Client: The target is UPF0102 protein SAMN05421768_103120.

Target sequence: MADHNDFGKIAEDMAADYLQKSGYKVIARNFRFQKAEIDIIAEKNDLIIIVEVKARSTDAFMLPQEAVTKTKIKSIVSAANHYMEEFDKDNEVRFDIISVLPDEKRNLIIDHIPDAFQALDAN

Starting minibinder sequence: MSRRERHEVIAAEVERELESLEKSKDSTEAALAIALQGDPEAAEKLDQMNFTILASMQQARKLLEELRA

Computed backbone of the complex, before any changes:
Amino acid sequence: MADHNDFGKIAEDMAADYLQKSGYKVIARNFRFQKAEIDIIAEKNDLIIIVEVKARSTDAFMLPQEAVTKTKIKSIVSAANHYMEEFDKDNEVRFDIISVLPDEKRNLIIDHIPDAFQALDAN
Amino acid sequence: MSRRERHEVIAAEVERELESLEKSKDSTEAALAIALQGDPEAAEKLDQMNFTILASMQQARKLLEELRA
Repeated sequence: MADHNDFGKIAEDMAADYLQKSGYKVIARNFRFQKAEIDIIAEKNDLIIIVEVKARSTDAFMLPQEAVTKTKIKSIVSAANHYMEEFDKDNEVRFDIISVLPDEKRNLIIDHIPDAFQALDAN
Repeated sequence: MSRRERHEVIAAEVERELESLEKSKDSTEAALAIALQGDPEAAEKLDQMNFTILASMQQARKLLEELRA
């Protein structure tokens, strides 16, 4: 039984579509290592980006300054390191946030924040 | 049935879906406004529901544009 209306899957699908149209190659989704999960891993040129997807239908919960917690950053960095080792990658890595939220006309739009955090932020 | 006629039948069904989604959006937004006043757990779930409704409406509108191009 599949949940075809999963809130998180819808947001991730929209983020993946945005990345593909922006020239990225999506190379993994929902990559898991231990208790950590990366929403999207994508590549453009020799840069690998690790993407955290956020989604809301109203800005009442989503603040422009809402940051990924240090615990979440540790999890993402751990999974990213494992991915790079498992697949023998030596690319530069960038950590991005993609937010999916409505504009004033209630159209869902992408807000892509490149280089939103770094591995040092986990400390 | 011609391609044009098939597209019109499908477009009519998609328009019915949009009307239903708009009513669901209005109801969900009303409930969300209430929940935001003092029930953050309900607000989170209603926000997720509303996001799904908005996404469905957006895809339906895109399909209508394609059918009528």

Consultant: Every structure and change in binding here is predicted, not measured.

Client: The first trial gives the binder tryptophan in place of Asp47 and isoleucine in place of Leu54. Asp47 touches target Arg56 and hydrogen-bonds to Ser57 and Thr58; Leu54 rests against target Pro102, Arg106 and Leu108. Beneficial, detrimental or neutral?

Consultant: Detrimental, by prediction, so the start remains the running best. No reliable bound arrangement emerges, and the two mutations' effects cannot be separated.

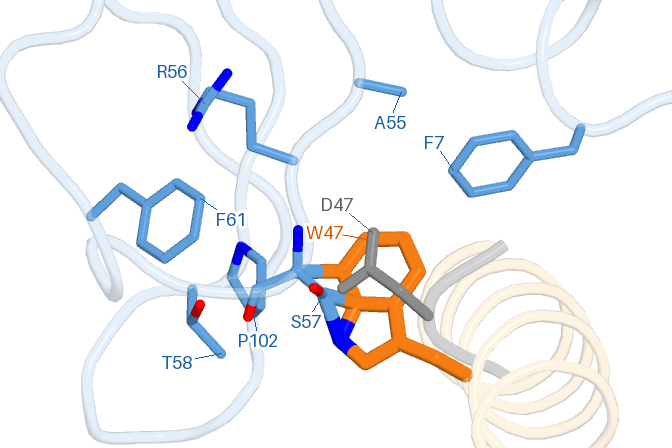
Tryptophan in place of Asp47 near target Arg56 and Ser57, with the old side chain gray, the new one orange and target residues blue. The close-ups each come from a single predicted structure, whose polar contacts are dashed; some don't hold up in repeat predictions, and the text doesn't count them.

Client: Next come aspartate in place of Glu22 and alanine in place of Lys25, first-helix positions with no steady target contact. What is the impact on binding strength?

Consultant: Predicted strength increases greatly, and both mutations enter the running best. Asp22 forms a salt bridge and a backbone hydrogen bond with target Arg106, while Ala25 nestles against it. Removing lysine may make room and ease repulsion as aspartate supplies the opposite charge, but neither mutation earns the credit alone.

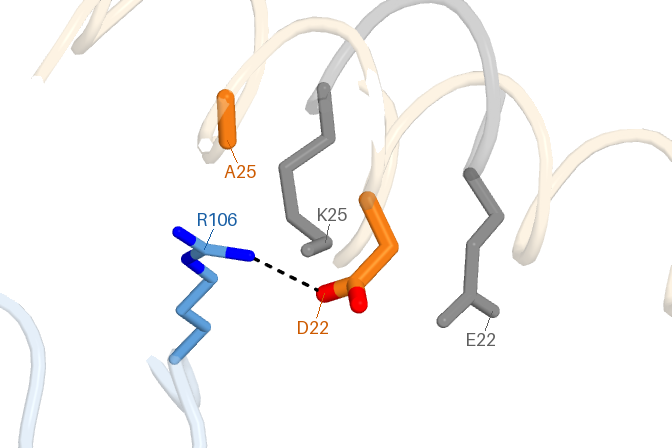
Aspartate in place of Glu22 and alanine in place of Lys25, with target Arg106.

Client: Take glutamine in place of Ala25 and tyrosine in place of Leu54. Both old residues touch target Arg106, and the leucine also meets Ser57, Pro102 and Leu108. Does this favour binding or disfavour it?

Consultant: It strongly disfavours it in the model. Both replacements keep those partners, but binder Asn50 loses its hydrogen bond to target Ser57, and other packing rearranges. The larger side chains may crowd a close fit.

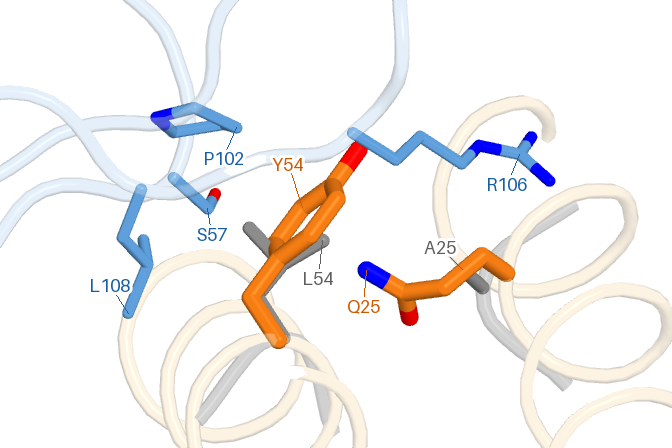
Tyrosine in place of Leu54 and glutamine in place of Ala25, with target Pro102, Arg106 and Leu108.

Client: How would you label isoleucine in place of Asp47 with glycine in place of Phe51, both on the second helix? Asp47 hydrogen-bonds to target Ser57; Phe51 sits among target Phe7, Ala11, Ala55, Val100 and Leu108.

Consultant: Highly detrimental, as computed, with no dependable placement of the binder. Glycine probably leaves that hydrophobic pocket empty, and isoleucine's side chain cannot hydrogen-bond.

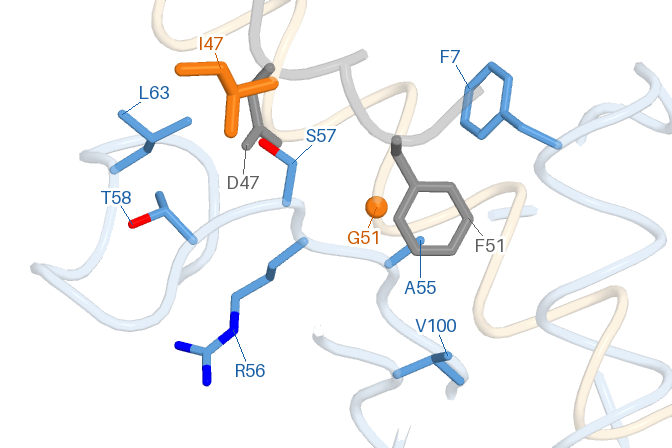
Glycine in place of Phe51 and isoleucine in place of Asp47, overlaid on the earlier pose near target Phe7 and Ser57.

Client: What happens to binding strength with tyrosine in place of Phe51, the pocket residue, and proline in place of Arg61, which hydrogen-bonds to target Asn107 and the backbone of Lys105 and Arg106?

Consultant: It is predicted to fall sharply, and the binder's position becomes uncertain. Proline may distort the second helix while forfeiting those bonds, and tyrosine may bury a hydroxyl among nonpolar groups.

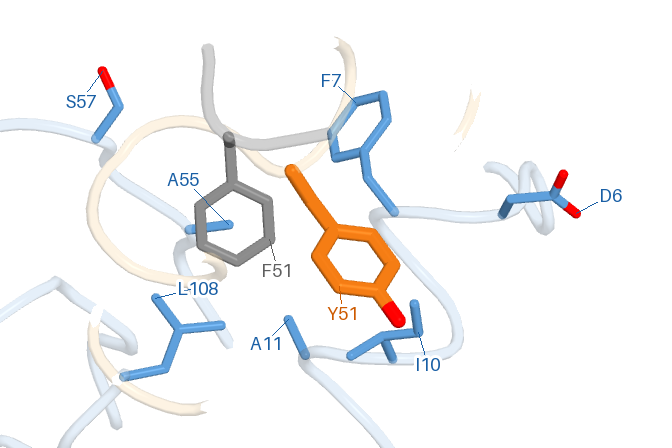
Tyrosine in place of Phe51, overlaid on the earlier pose near target Phe7, Ala11 and Leu108.

Client: Consider threonine in place of Asp22, the salt-bridge partner of target Arg106, and asparagine in place of Gln58, which grazes target Met14, Asn107 and Leu108. Is binding favoured or disfavoured?

Consultant: Neither, the prediction suggests, so the running best stands. Thr22 only brushes target Arg106, and Asn58 target Leu108. That particular salt bridge may therefore be dispensable.

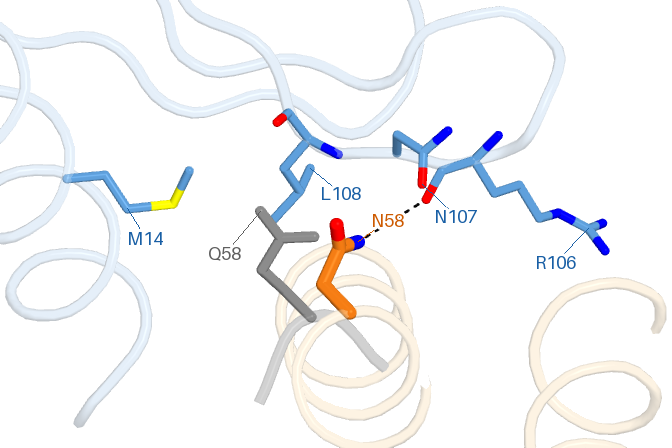
Asparagine in place of Gln58, with target Met14, Asn107 and Leu108.

Client: Which label fits isoleucine in place of Leu36, which leans on target Phe61 from the first helix, plus glutamate in place of Phe51 in the pocket?

Consultant: Severely detrimental to modelled binding, with no convincing complex. Burying a charge in a hydrophobic pocket is the likelier cause, although the isoleucine could contribute.

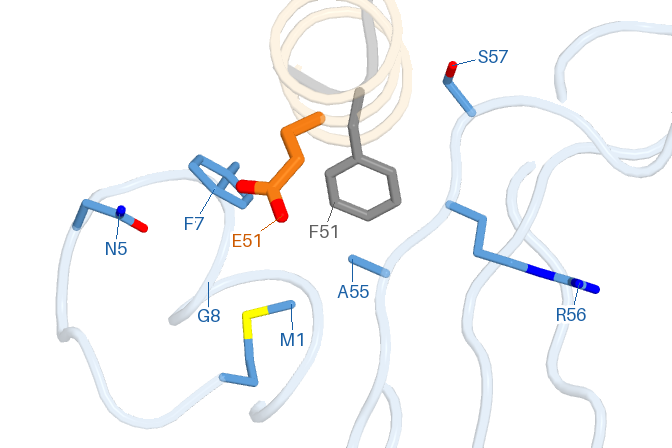
Glutamate in place of Phe51, overlaid on the earlier pose near target Phe7 and Ala55.

Client: How does binding strength respond to arginine in place of Glu8 and leucine in place of Thr52? Neither old residue consistently touches the target.

Consultant: Predicted strength is essentially unaffected, and neither mutation is kept. Arg8 finds no steady partner. Leu52 reaches target Phe7, while binder Asp47 loses packing against target Ser57, perhaps an even trade.

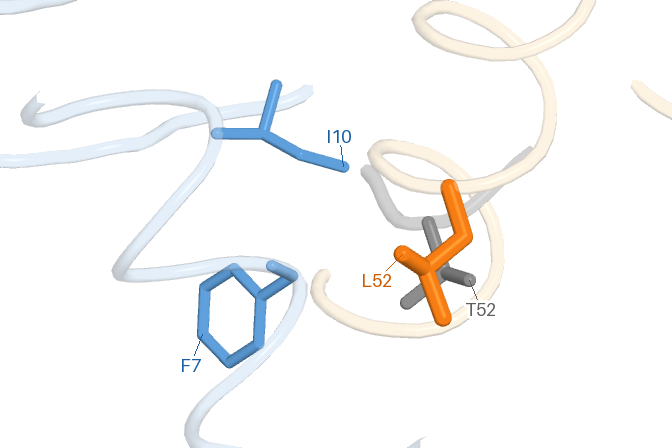
Leucine in place of Thr52, with target Phe7 and Ile10.

Client: Does tryptophan in place of Leu36, with threonine in place of Asp47, favour binding or disfavour it? The old residues contact target Phe61 and Ser57, respectively.

Consultant: It disfavours it, by prediction. Trp36 spreads across target Phe61, Met62, Leu63 and Pro64, and Thr47 also meets Leu63. However, binder positions 47 and 50 both lose their hydrogen bonds to target Ser57, which may outweigh the added packing.

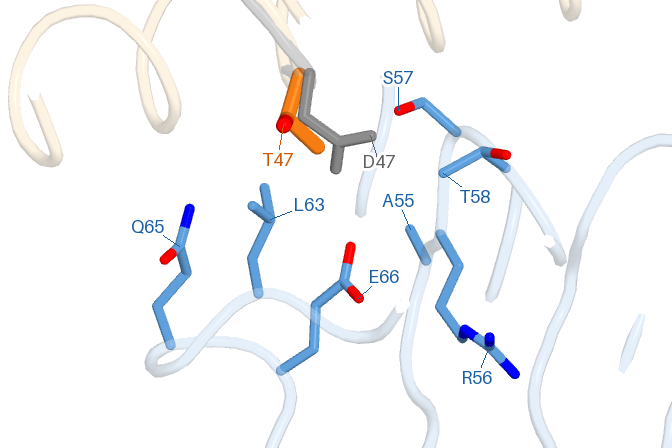
Threonine in place of Asp47, with target Ser57 and Leu63.

Client: Now lysine in place of Glu44, which has no steady contact, and leucine in place of binder Ala55, which touches target Ile10. Beneficial, detrimental or neutral?

Consultant: Detrimental in the model. Leu55 reaches target Ile10 and Leu108, but binder Phe51 loses target Ala11, and binder Asp47 its packing against target Ser57. Leucine might nudge the ring from its seat, though the charge reversal could also matter.

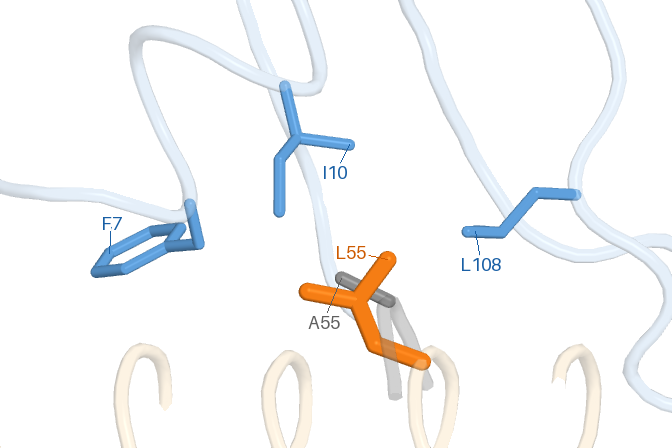
Leucine in place of binder Ala55, with target Ile10 and Leu108.

Client: What is the impact of valine in place of Gln59, which lacks a stable partner, and methionine in place of Arg61, which hydrogen-bonds to the target's Lys105 to Asn107 stretch?

Consultant: Computed binding strength decreases. Val59 makes no lasting contact, and Met61 merely skims target Asn107. The lost hydrogen bonds are a plausible cause, as is valine's poor fit to helices.

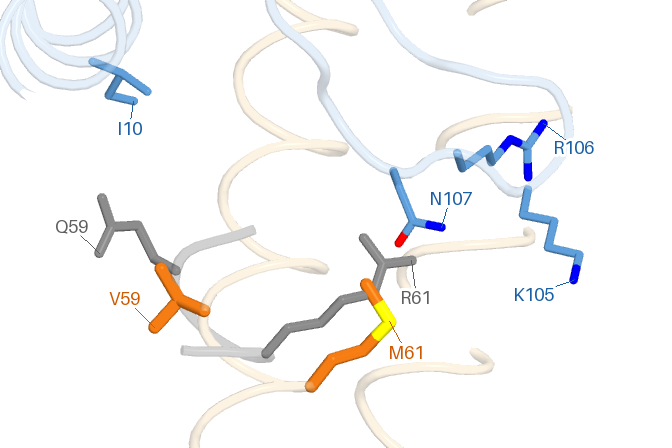
Methionine in place of Arg61 and valine in place of Gln59, with target Lys105, Arg106 and Asn107.

Client: Is binding favoured or disfavoured by tyrosine in place of Asp47, beside target Ser57, and methionine in place of Phe51, in the pocket?

Consultant: Heavily disfavoured, the prediction says. Tyr47 lies against target Arg56 and Ser57 and bonds to their backbone, but Met51 touches only target Phe7 and Pro102. The binder shifts, and its Asn50 leaves target Ser57. A flexible methionine probably fills the pocket less well than a flat ring.

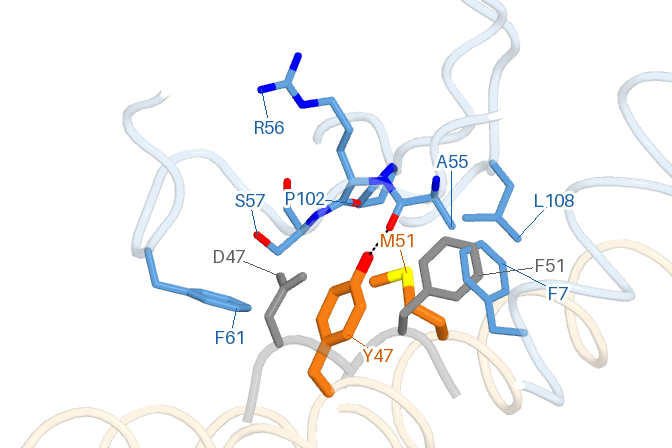
Tyrosine in place of Asp47 and methionine in place of Phe51, with target Phe7, Arg56, Ser57 and Pro102.

Client: Choose a label for methionine in place of Leu36, which rests on target Phe61, with asparagine in place of Gln58, lightly touching target Met14, Asn107 and Leu108.

Consultant: Neutral, as modelled, and neither is carried forward. Met36 keeps the contact with target Phe61, and Asn58 grazes target Leu108. Another hydrophobic side chain of similar size apparently serves at position 36.

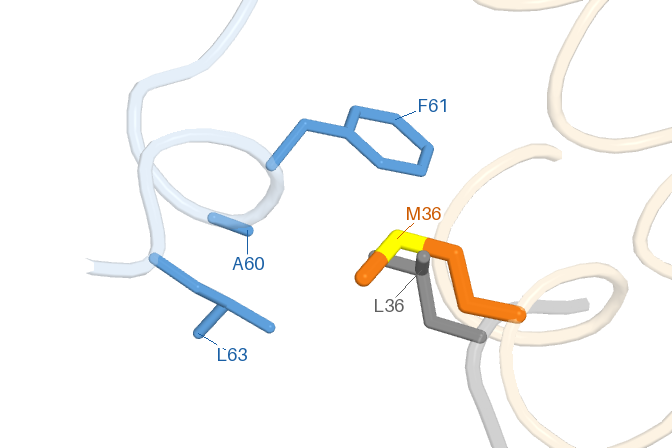
Methionine in place of Leu36, with target Phe61.

Client: What do glutamate in place of Asp47 and histidine in place of Arg61 do to binding strength? The old residues hydrogen-bond to target Ser57 and to target Lys105 through Asn107, respectively.

Consultant: It is expected to decrease. Glu47 scarcely reaches target Ser57, and His61 only brushes target Asn107. The binder moves, and its Phe51 loses target Ala11. Glutamate keeps the charge, so altered hydrogen-bond geometry at either site may be responsible.

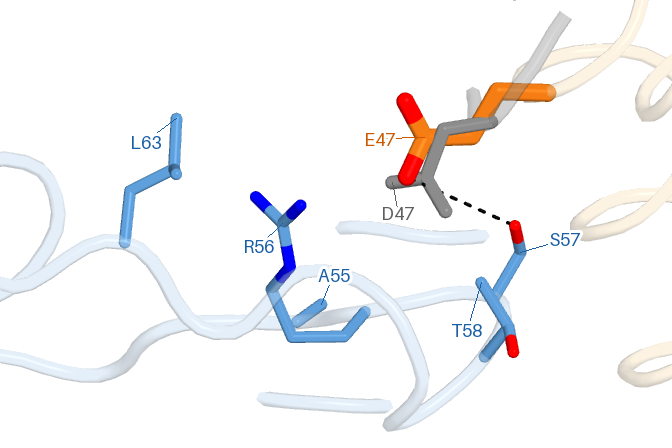
Glutamate in place of Asp47, with target Arg56 and Ser57.

Client: Take aspartate in place of Leu54, which contacts target Ser57, Pro102, Arg106 and Leu108, and tyrosine in place of Arg61, with its bonds around target Asn107. Does that favour binding or disfavour it?

Consultant: It greatly disfavours predicted binding, leaving no trustworthy pose. A short, charged aspartate probably suits target Pro102 and Leu108 poorly, and tyrosine is unlikely to reproduce arginine's hydrogen bonds.

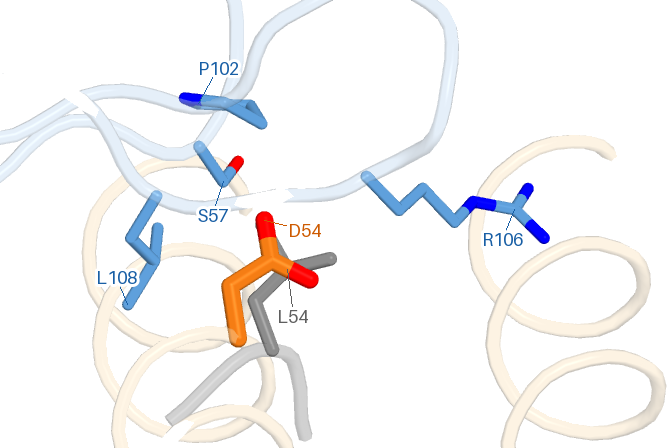
Aspartate in place of Leu54, overlaid on the earlier pose near target Pro102 and Leu108.

Client: Which label suits tryptophan in place of Asp47, the partner of target Ser57, with leucine in place of Thr52, which has no regular contact?

Consultant: Beneficial, by prediction, and both join the running best. Trp47 lies against target Phe7, Arg56, Ser57, Ala60 and Pro102 and hydrogen-bonds to the backbone of target Ala55. Leu52 meets target Asp6. Binder Asn50 releases target Ser57, but binder Glu44 now hydrogen-bonds to it.

Leu52 was neutral alongside Arg8, so tryptophan's broad packing is a plausible contributor, though not isolated. Its earlier loss came with Ile54 and without Asp22, Ala25 or Leu52, suggesting that context matters.

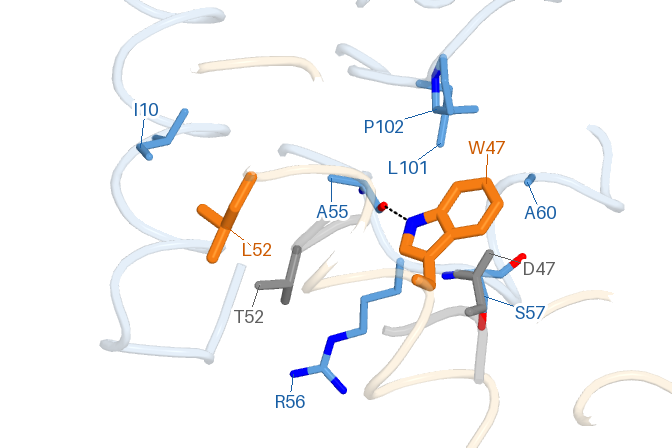
Tryptophan in place of Asp47 and leucine in place of Thr52, with target Ala55, Arg56, Ser57 and Pro102.

Client: Which design is best overall?

Consultant: The one carrying Asp22, Ala25, Trp47 and Leu52. Its predicted binding is far better than the start's, and its interface is modelled with confidence.

Final sequence: MSRRERHEVIAAEVERELESLDKSADSTEAALAIALQGDPEAAEKLWQMNFLILASMQQARKLLEELRA

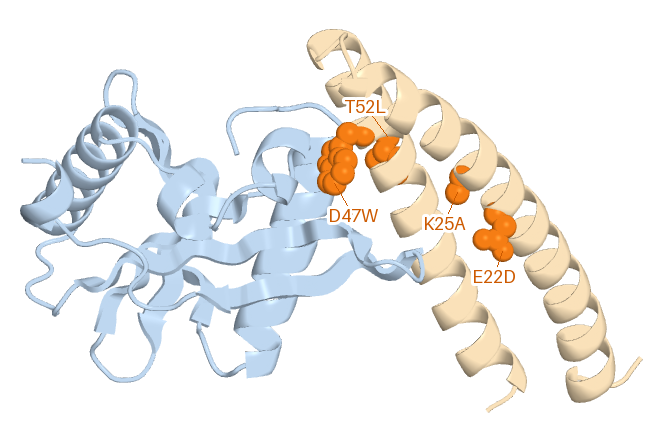
The final complex, with the target pale blue, the binder pale orange and side chains that differ from the start as orange spheres.

Client: What does this target want from a binder?

Consultant: The predictions favour a hydrophobic centre on the second helix: Phe51 among target Phe7, Ile10, Ala11, Val100 and Leu108, and Leu54 against target Pro102 and Leu108. Every trial replacing either loses ground, though always with a second mutation present. Binder position 47 can take aspartate for hydrogen bonding or, in the final context, tryptophan for broad packing, with binder Glu44 bonding to target Ser57.

Around that centre, they favour surrounding target Arg106 with the binder's small Ala25 and acidic Asp22, Asp26 and Glu29. Leucine or methionine at binder position 36 suits target Phe61, and binder Arg61 supplies a hydrogen bond to target Asn107.

They argue against charge or a cavity in the hydrophobic centre, proline within the second helix, extra bulk at positions 25 and 54 together, and giving up hydrogen bonds to target Ser57 without replacing them.